# Mutating an antibody against YhbY

The target, the ribosome assembly RNA-binding protein YhbY: MSSLSPKEKRRLADSVQQEAPHVHVGKRGLCSEVLDEIDRQLEAREVIKVRILKSALQVENCDRKTLAKKLAEAVGAEILDIRGLTAVLYRKRRLYKR

The starting antibody Fv: VH: QVQLQQSGPGLVKPSQTLSLTCAISGDSISNSYYYWNWIRQSPSRGLEWLGRIYVGDSPSNDYALSVKSRITINPDTSKNQFSLQLNSVTPEDTAVYYCARMPRYGRPGFDIWGQGTLVTVSS VL: DIQMTQSPSSLSASVGDRVTITCRASQTVDNVLAWYQQKPGKAPKLLIYAADNLQSGVPSRFSGSGSGTDFTLTISSLQPEDFATYYCQQANEGPTFGQGTKVEIK

Modelled complex:
């Protein structure tokens, strides 16, 4: 797990607060296509905003906080913030030599 | 707690099939977040990954090239288990065999291992 | 296959020593590198994933560093329970393991 301090987590979460969600999770739930997309976005951005649609909660049969935790576990990410139906995830990208 | 429990015979004759089973407790074999793997360890080859299965929305198998012609890994979802079959064994296949779990995304590493099974292929 | 080469093959150390083990990949594995500890008769135990991330429940005296082809596992102050064999493993392509480094009592 990363060693981000609470201050660092807040700063990173705030950095994407005004952005549109980078990924939506809907009626397909946490299927491979959705996880692949989240994985790609995490690798590109490190910090992403995920919109959890109510249909995702129904398909996964859980509340928003539980779904966010399942998602973070599934993609090896840390949750920086959960507000309403939005989760902010962080994962350090694979290092490319340059 | 997730645990992997191995079972199967420890002695196999040359040219026969090595068969092992790994039972999963505390998690589902159909959990879409993980690959389920077989790994072996011998003095001559060290630790050697043999193959894996994914048992989720798009099931798949991947096998190491060195054993691809002889290996099969099958799930049994009703028993929450997966198996290893290695055909046409020789004494070179003598090793301790492990099953292990690895996340599909983000955290590359075998985080849960079975207890290990020594399989001796007698000459 | 990506070949993983560890150095040294074995070492002798005393309790309290700083121990450093290296792992070199035949081609880049980015940071997709894990370290394991194995004691006789037991399965390997994951210590470090993604080059420098400590697995839950692993003492903080263990640390990893490196990227690309060169990686290091460090034990800052060796304890009696740390005498074991250590393996690196890449998962950037089909998983391959280093040959191991045995850490013995001096």

Antibody residues are labelled HC (heavy chain) or LC (light chain) and numbered sequentially along each chain. All structures and outcomes here are computed, and none has been tested in the lab.

The site had two faces. On the helical one, HC Y33 lay against target L35 and A74, while HC Y105 covered those residues plus D36, D39 and V75, hydrogen-bonding to D36. On the other, the light chain met the target's N-terminus and a basic loop running from R91 to L95.

## HC Y54W and HC Y105F

The first variant combined HC Y54W with HC Y105F, and predicted affinity fell sharply. HC Y54 had hydrogen-bonded to target S32, and HC Y105 to target D36. Both mutations kept an aromatic ring but removed the hydroxyl, which may explain the loss. The variant could not be reliably placed on the target, so its new contacts were unknown.

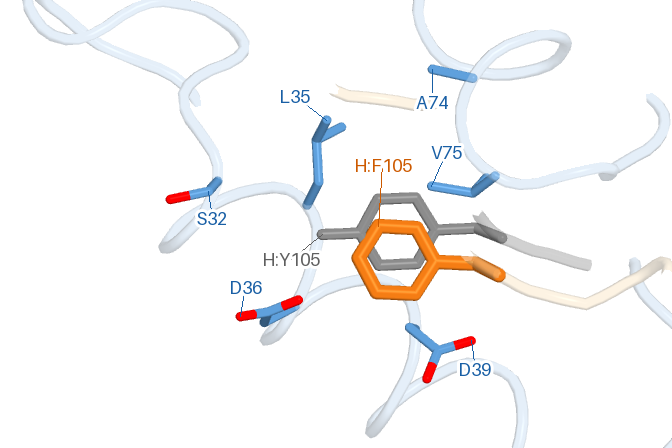
HC Y105F near target L35, D36 and D39, with the old side chain in gray, the new one in orange and the target in blue. The close-ups each come from a single predicted structure, whose polar contacts are dashed; only those that persist from model to model count as bonds in the text.

## HC Y33Q, HC G106R and LC D52L

Together, HC Y33Q, HC G106R and LC D52L gave a large predicted loss, with no dependable binding mode. Any could have been responsible: glutamine removed the ring from target L35 and A74, arginine added positive charge near target R91, and leucine could not replace the salt bridge from LC D52 to target K92.

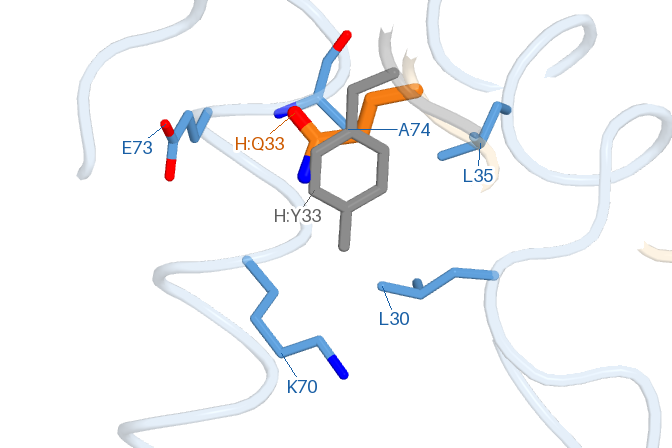
HC Y33Q beside target L35, E73 and A74.

## HC R104H and LC N53V

The variant with HC R104H and LC N53V underperformed badly in silico. HC R104 had hydrogen-bonded to target S32, which the shorter histidine might not reach, and LC N53 had only grazed target M1. The new complex was too uncertain to test that explanation.

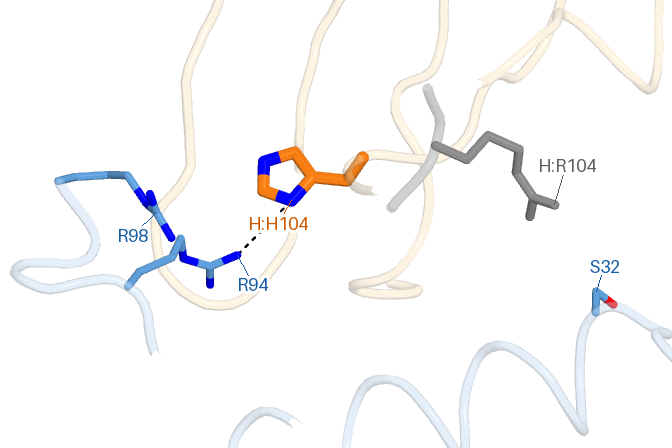
HC R104H with target S32, R94 and R98.

## HC D57S and LC N31Y

Predicted affinity dropped steeply with HC D57S and LC N31Y. HC D57 had hydrogen-bonded to the backbone and side chain of target S32, and LC N31 had rested against target R94. Serine may have been too short or tyrosine too bulky, but no trustworthy structure emerged.

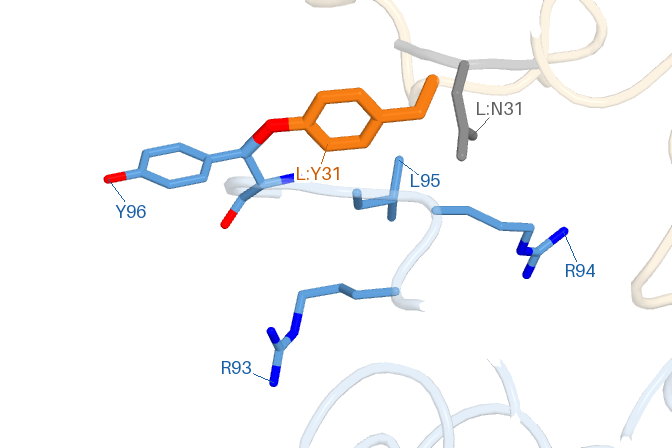
LC N31Y alongside target R93, R94 and L95.

## HC G106P and LC L54D

HC G106P with LC L54D also brought a large predicted loss and an unresolved complex. Both original residues had made only light contact, HC G106 with target V75 and R91 and LC L54 with target M1. Proline restricts the backbone far more than glycine, so it may have distorted CDR-H3 right beside HC Y105.

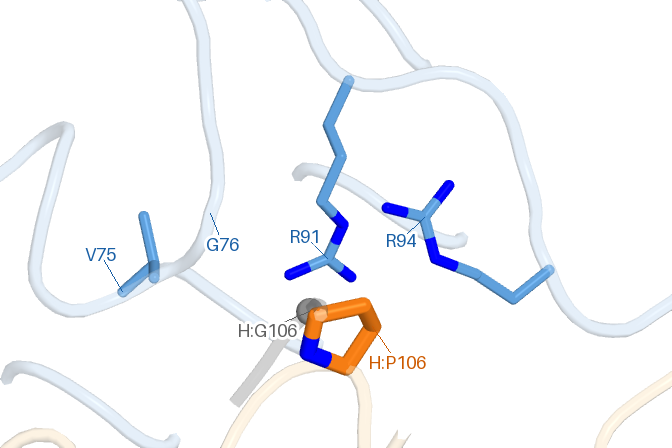
HC G106P near target V75, G76 and R91.

## HC P103L and LC T28V

Pairing HC P103L with LC T28V produced a predicted gain, and this became the best design so far. Neither position had held a steady contact. HC L103 now lay against target E73 and A74, plausibly extending the nonpolar cover over that helix, while LC V28 just brushed target R98.

Elsewhere, LC N31 left target R94, and HC R107 traded its contact with target G76 for a salt bridge to E43 and a hydrogen bond to the K92 backbone. It now also sat near the like charges of target R91 and R94.

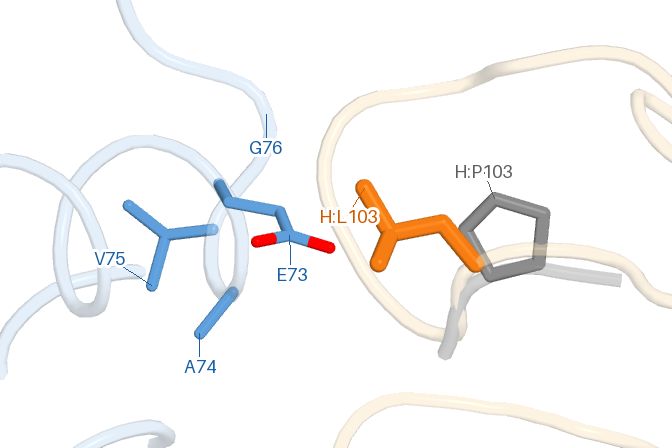
HC P103L with target E73, A74, V75 and G76.

## HC Y33R and LC L54Y

Adding HC Y33R and LC L54Y to that design sent predicted affinity far down, leaving no credible placement. Arginine replaced the ring on target L35 and A74 with a flexible, charged side chain, probably a poor match for that nonpolar patch. LC L54 had only skimmed target M1, and the two effects could not be separated.

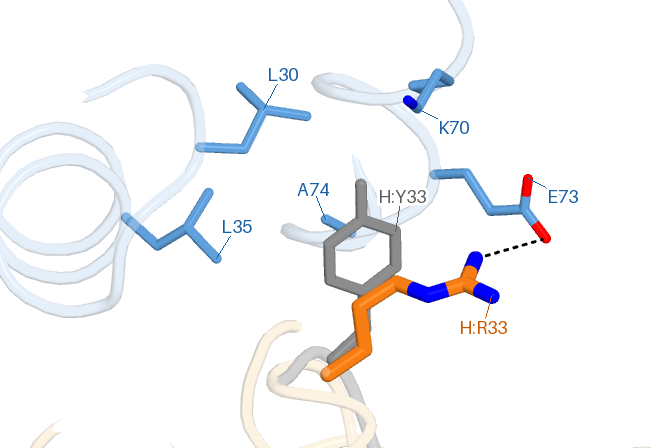
HC Y33R beside target L35, K70 and A74.

## HC G106I and LC Q27D

HC G106I plus LC Q27D fared much worse in silico, and the complex was again uncertain. LC Q27 had no stable target contact, making HC 106 the likelier cause. Variants with arginine, proline and isoleucine there had all lost heavily, suggesting that the spot by target V75 and R91 needed glycine's small size or flexibility.

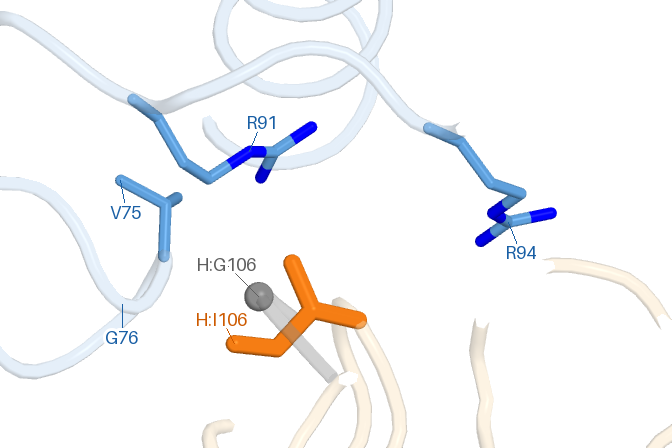
HC G106I near target V75, G76 and R91.

## HC D57N, HC R107Q and LC N53I

Predicted affinity held about level with HC D57N, HC R107Q and LC N53I, and they were not kept. HC N57 lost the hydrogen bonds to target S32, and LC I53 stayed against target M1. HC Q107 kept the bond to the target K92 backbone, shedding both the E43 salt bridge and the nearby like charges. LC D30 gained hydrogen bonds to the backbone of target L95 and Y96, so gains and losses may have cancelled.

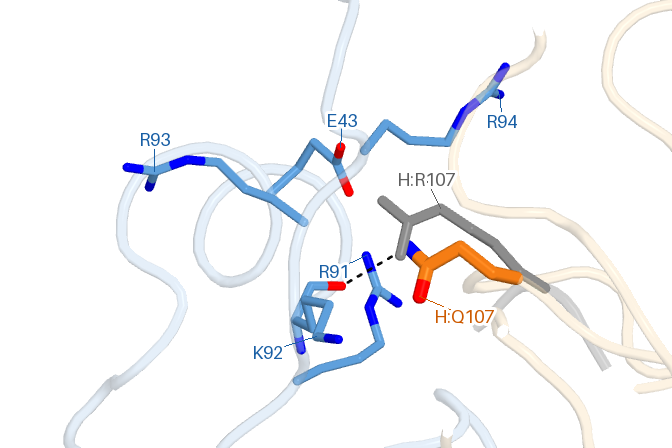
HC R107Q among target E43, R91, K92 and R94.

## HC Y33H, LC D30G and LC V32L

A large predicted loss followed HC Y33H, LC D30G and LC V32L. The smaller, more polar histidine still touched target A74 but no longer L35. Glycine gave up the salt bridge from LC D30 to target R94, while LC L32 met R94 as valine had. HC R107 also lost its bonds to target E43 and K92, so both faces appeared to suffer.

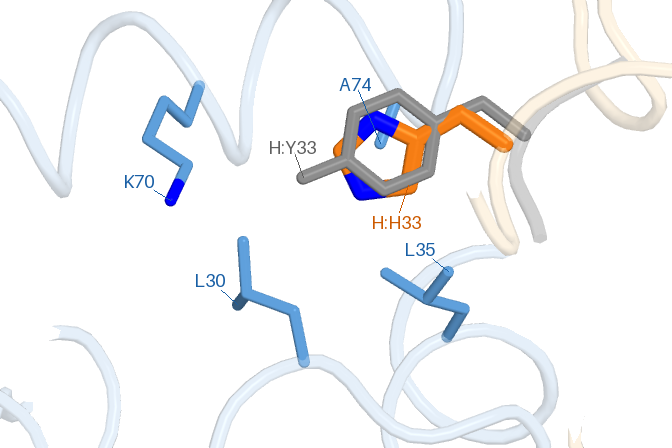
HC Y33H beside target L30, L35 and A74.

## HC R104K and LC D30N

With HC R104K and LC D30N, predicted affinity fell. Lysine lost the arginine's faint contact with target S32. LC N30 lay against target R94 and L95 but, being neutral, formed no salt bridge. HC R107 also lost its pairing with target E43, so weaker electrostatic attraction may have contributed.

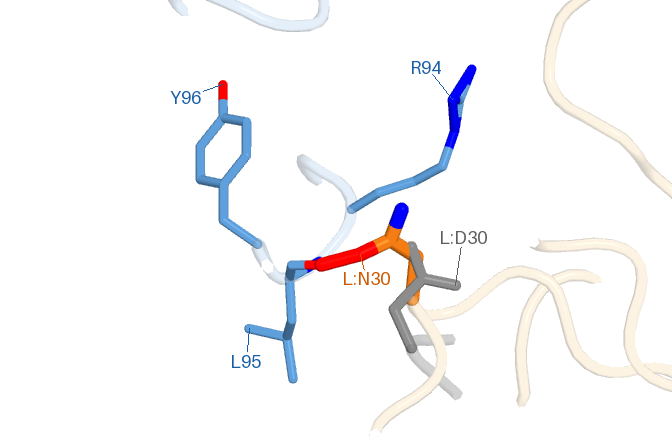
LC D30N with target R94, L95 and Y96.

## HC R107A and LC N53D

The combination of HC R107A and LC N53D outperformed the best design so far in silico and replaced it. Alanine gave up the bonds to target E43 and K92 and only grazed R94, but it removed a positive charge from beside the basic loop. LC D53 stayed against target M1 and added a salt bridge to K92. LC N31 gained a hydrogen bond to the target R93 backbone, while LC D30 traded its R94 salt bridge for contact with L95.

Better charge matching was a plausible cause. Removing the arginine may not have been enough alone, since the HC R107Q variant had only broken even.

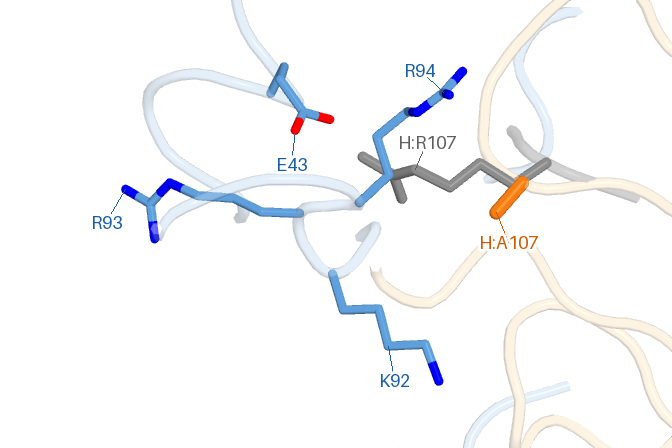
HC R107A among target E43, K92, R93 and R94.

## HC Y34L, HC A107G and LC D30Y

HC Y34L, HC A107G and LC D30Y lowered predicted affinity. Leucine could not make the hydrogen bond from HC Y34 to target E73, and LC Y30 lost the contact with target L95, only brushing R94. HC G107 touched R94 as lightly as alanine had. HC L103 also came away from target A74, suggesting a looser fit along that helix.

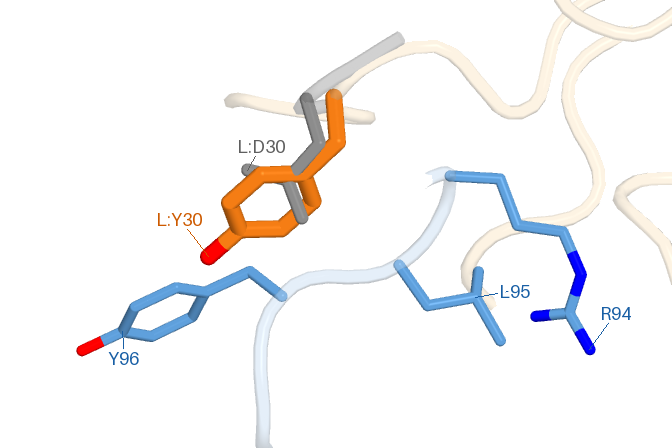
LC D30Y with target R94, L95 and Y96.

## HC N31L, LC V28T and LC L54Y

Predicted affinity rose with HC N31L, LC V28T and LC L54Y, making this the best design so far. Neither HC 31 nor LC 28, now back to its original threonine, held a steady contact before or after. LC Y54 kept the backbone hydrogen bond to target M1 and added contact with M1 and S3, while HC S32 settled against target S32.

The broad tyrosine ring on the target's N-terminus seemed the likeliest contributor. Its presence here also pointed to HC Y33R as the problem in their earlier pairing.

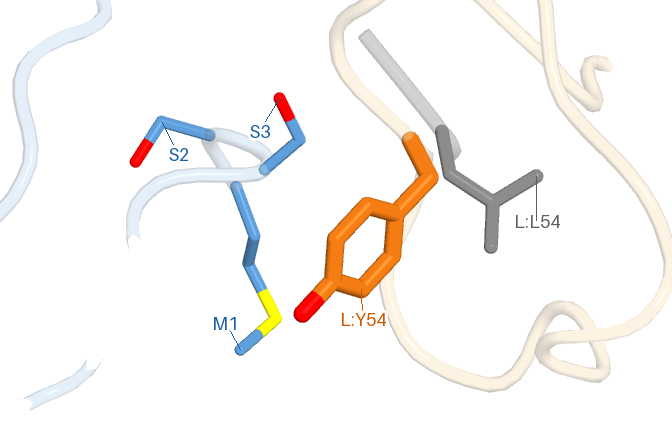
LC L54Y beside target M1, S2 and S3.

## HC Y33F and HC L103M

The conservative pair HC Y33F and HC L103M caused a large predicted loss. HC F33 still covered target L35 and A74 and also reached L30, while HC M103 kept A74 and added E73. These contacts did not explain the result. The missing hydroxyl or methionine's greater flexibility might have mattered.

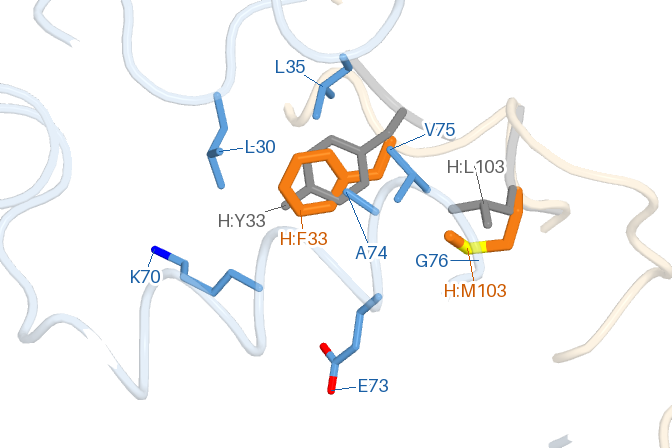
HC Y33F and HC L103M with target L30, L35, E73 and A74.

## HC S32Y and LC Y54W

HC S32Y and LC Y54W left predicted affinity essentially unchanged and were not carried forward. HC Y32 spread over target L30, C31 and S32 but lost serine's hydrogen bond to the L30 backbone. LC W54 kept the backbone bond to target M1, its ring now lying against S2 and S3. The larger side chains seemed to exchange contacts without a net benefit.

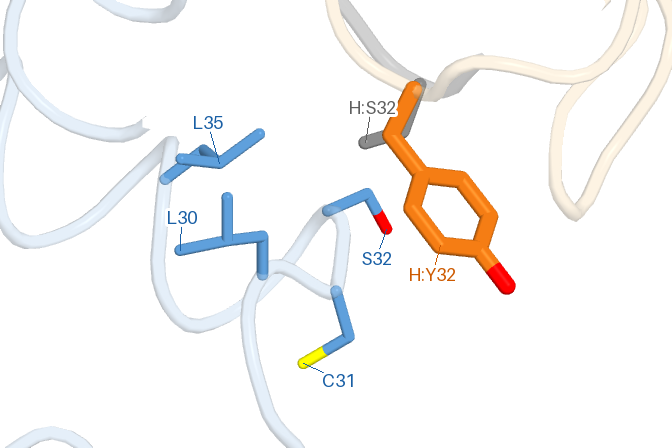
HC S32Y near target L30, C31 and S32.

## What the predictions favor against YhbY

The best design overall carried HC N31L, HC P103L, HC R107A, LC N53D and LC L54Y. It far outperformed the starting antibody in silico, with a confidently modelled interface.

Its sequence: VH: QVQLQQSGPGLVKPSQTLSLTCAISGDSISLSYYYWNWIRQSPSRGLEWLGRIYVGDSPSNDYALSVKSRITINPDTSKNQFSLQLNSVTPEDTAVYYCARMLRYGAPGFDIWGQGTLVTVSS VL: DIQMTQSPSSLSASVGDRVTITCRASQTVDNVLAWYQQKPGKAPKLLIYAADDYQSGVPSRFSGSGSGTDFTLTISSLQPEDFATYYCQQANEGPTFGQGTKVEIK

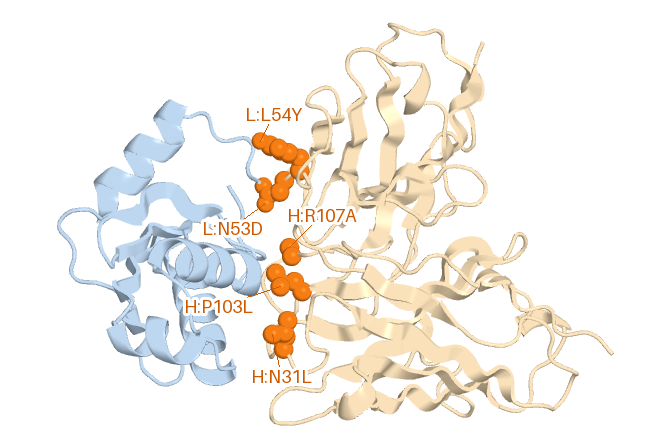
The whole final complex, with the target in pale blue, the antibody in pale orange and side chains that differ from the start as orange spheres.

On the helical face, the predictions favor tyrosines at HC 33 and HC 105 and leucine at HC 103, together covering target L35, A74 and V75, with HC Y105 hydrogen-bonding to D36. Small polar residues suit the edge, where HC S32 bonded to the target L30 backbone and HC D57 to target S32.

At the basic loop, they favor acidic LC D52 and LC D53 facing target K92, and a small neutral residue at HC 107. LC D30, N31 and V32 lined target R93 to L95. The target's N-terminus appears to suit an aromatic residue at LC 54, backed by a hydrogen bond from LC Y49.

The changes to avoid are replacing HC Y33, HC G106 or LC D30, since every variant that did so brought a predicted loss, and probably removing the hydroxyl of HC Y105. Mutations always came in groups, so these preferences for single positions remain inferences.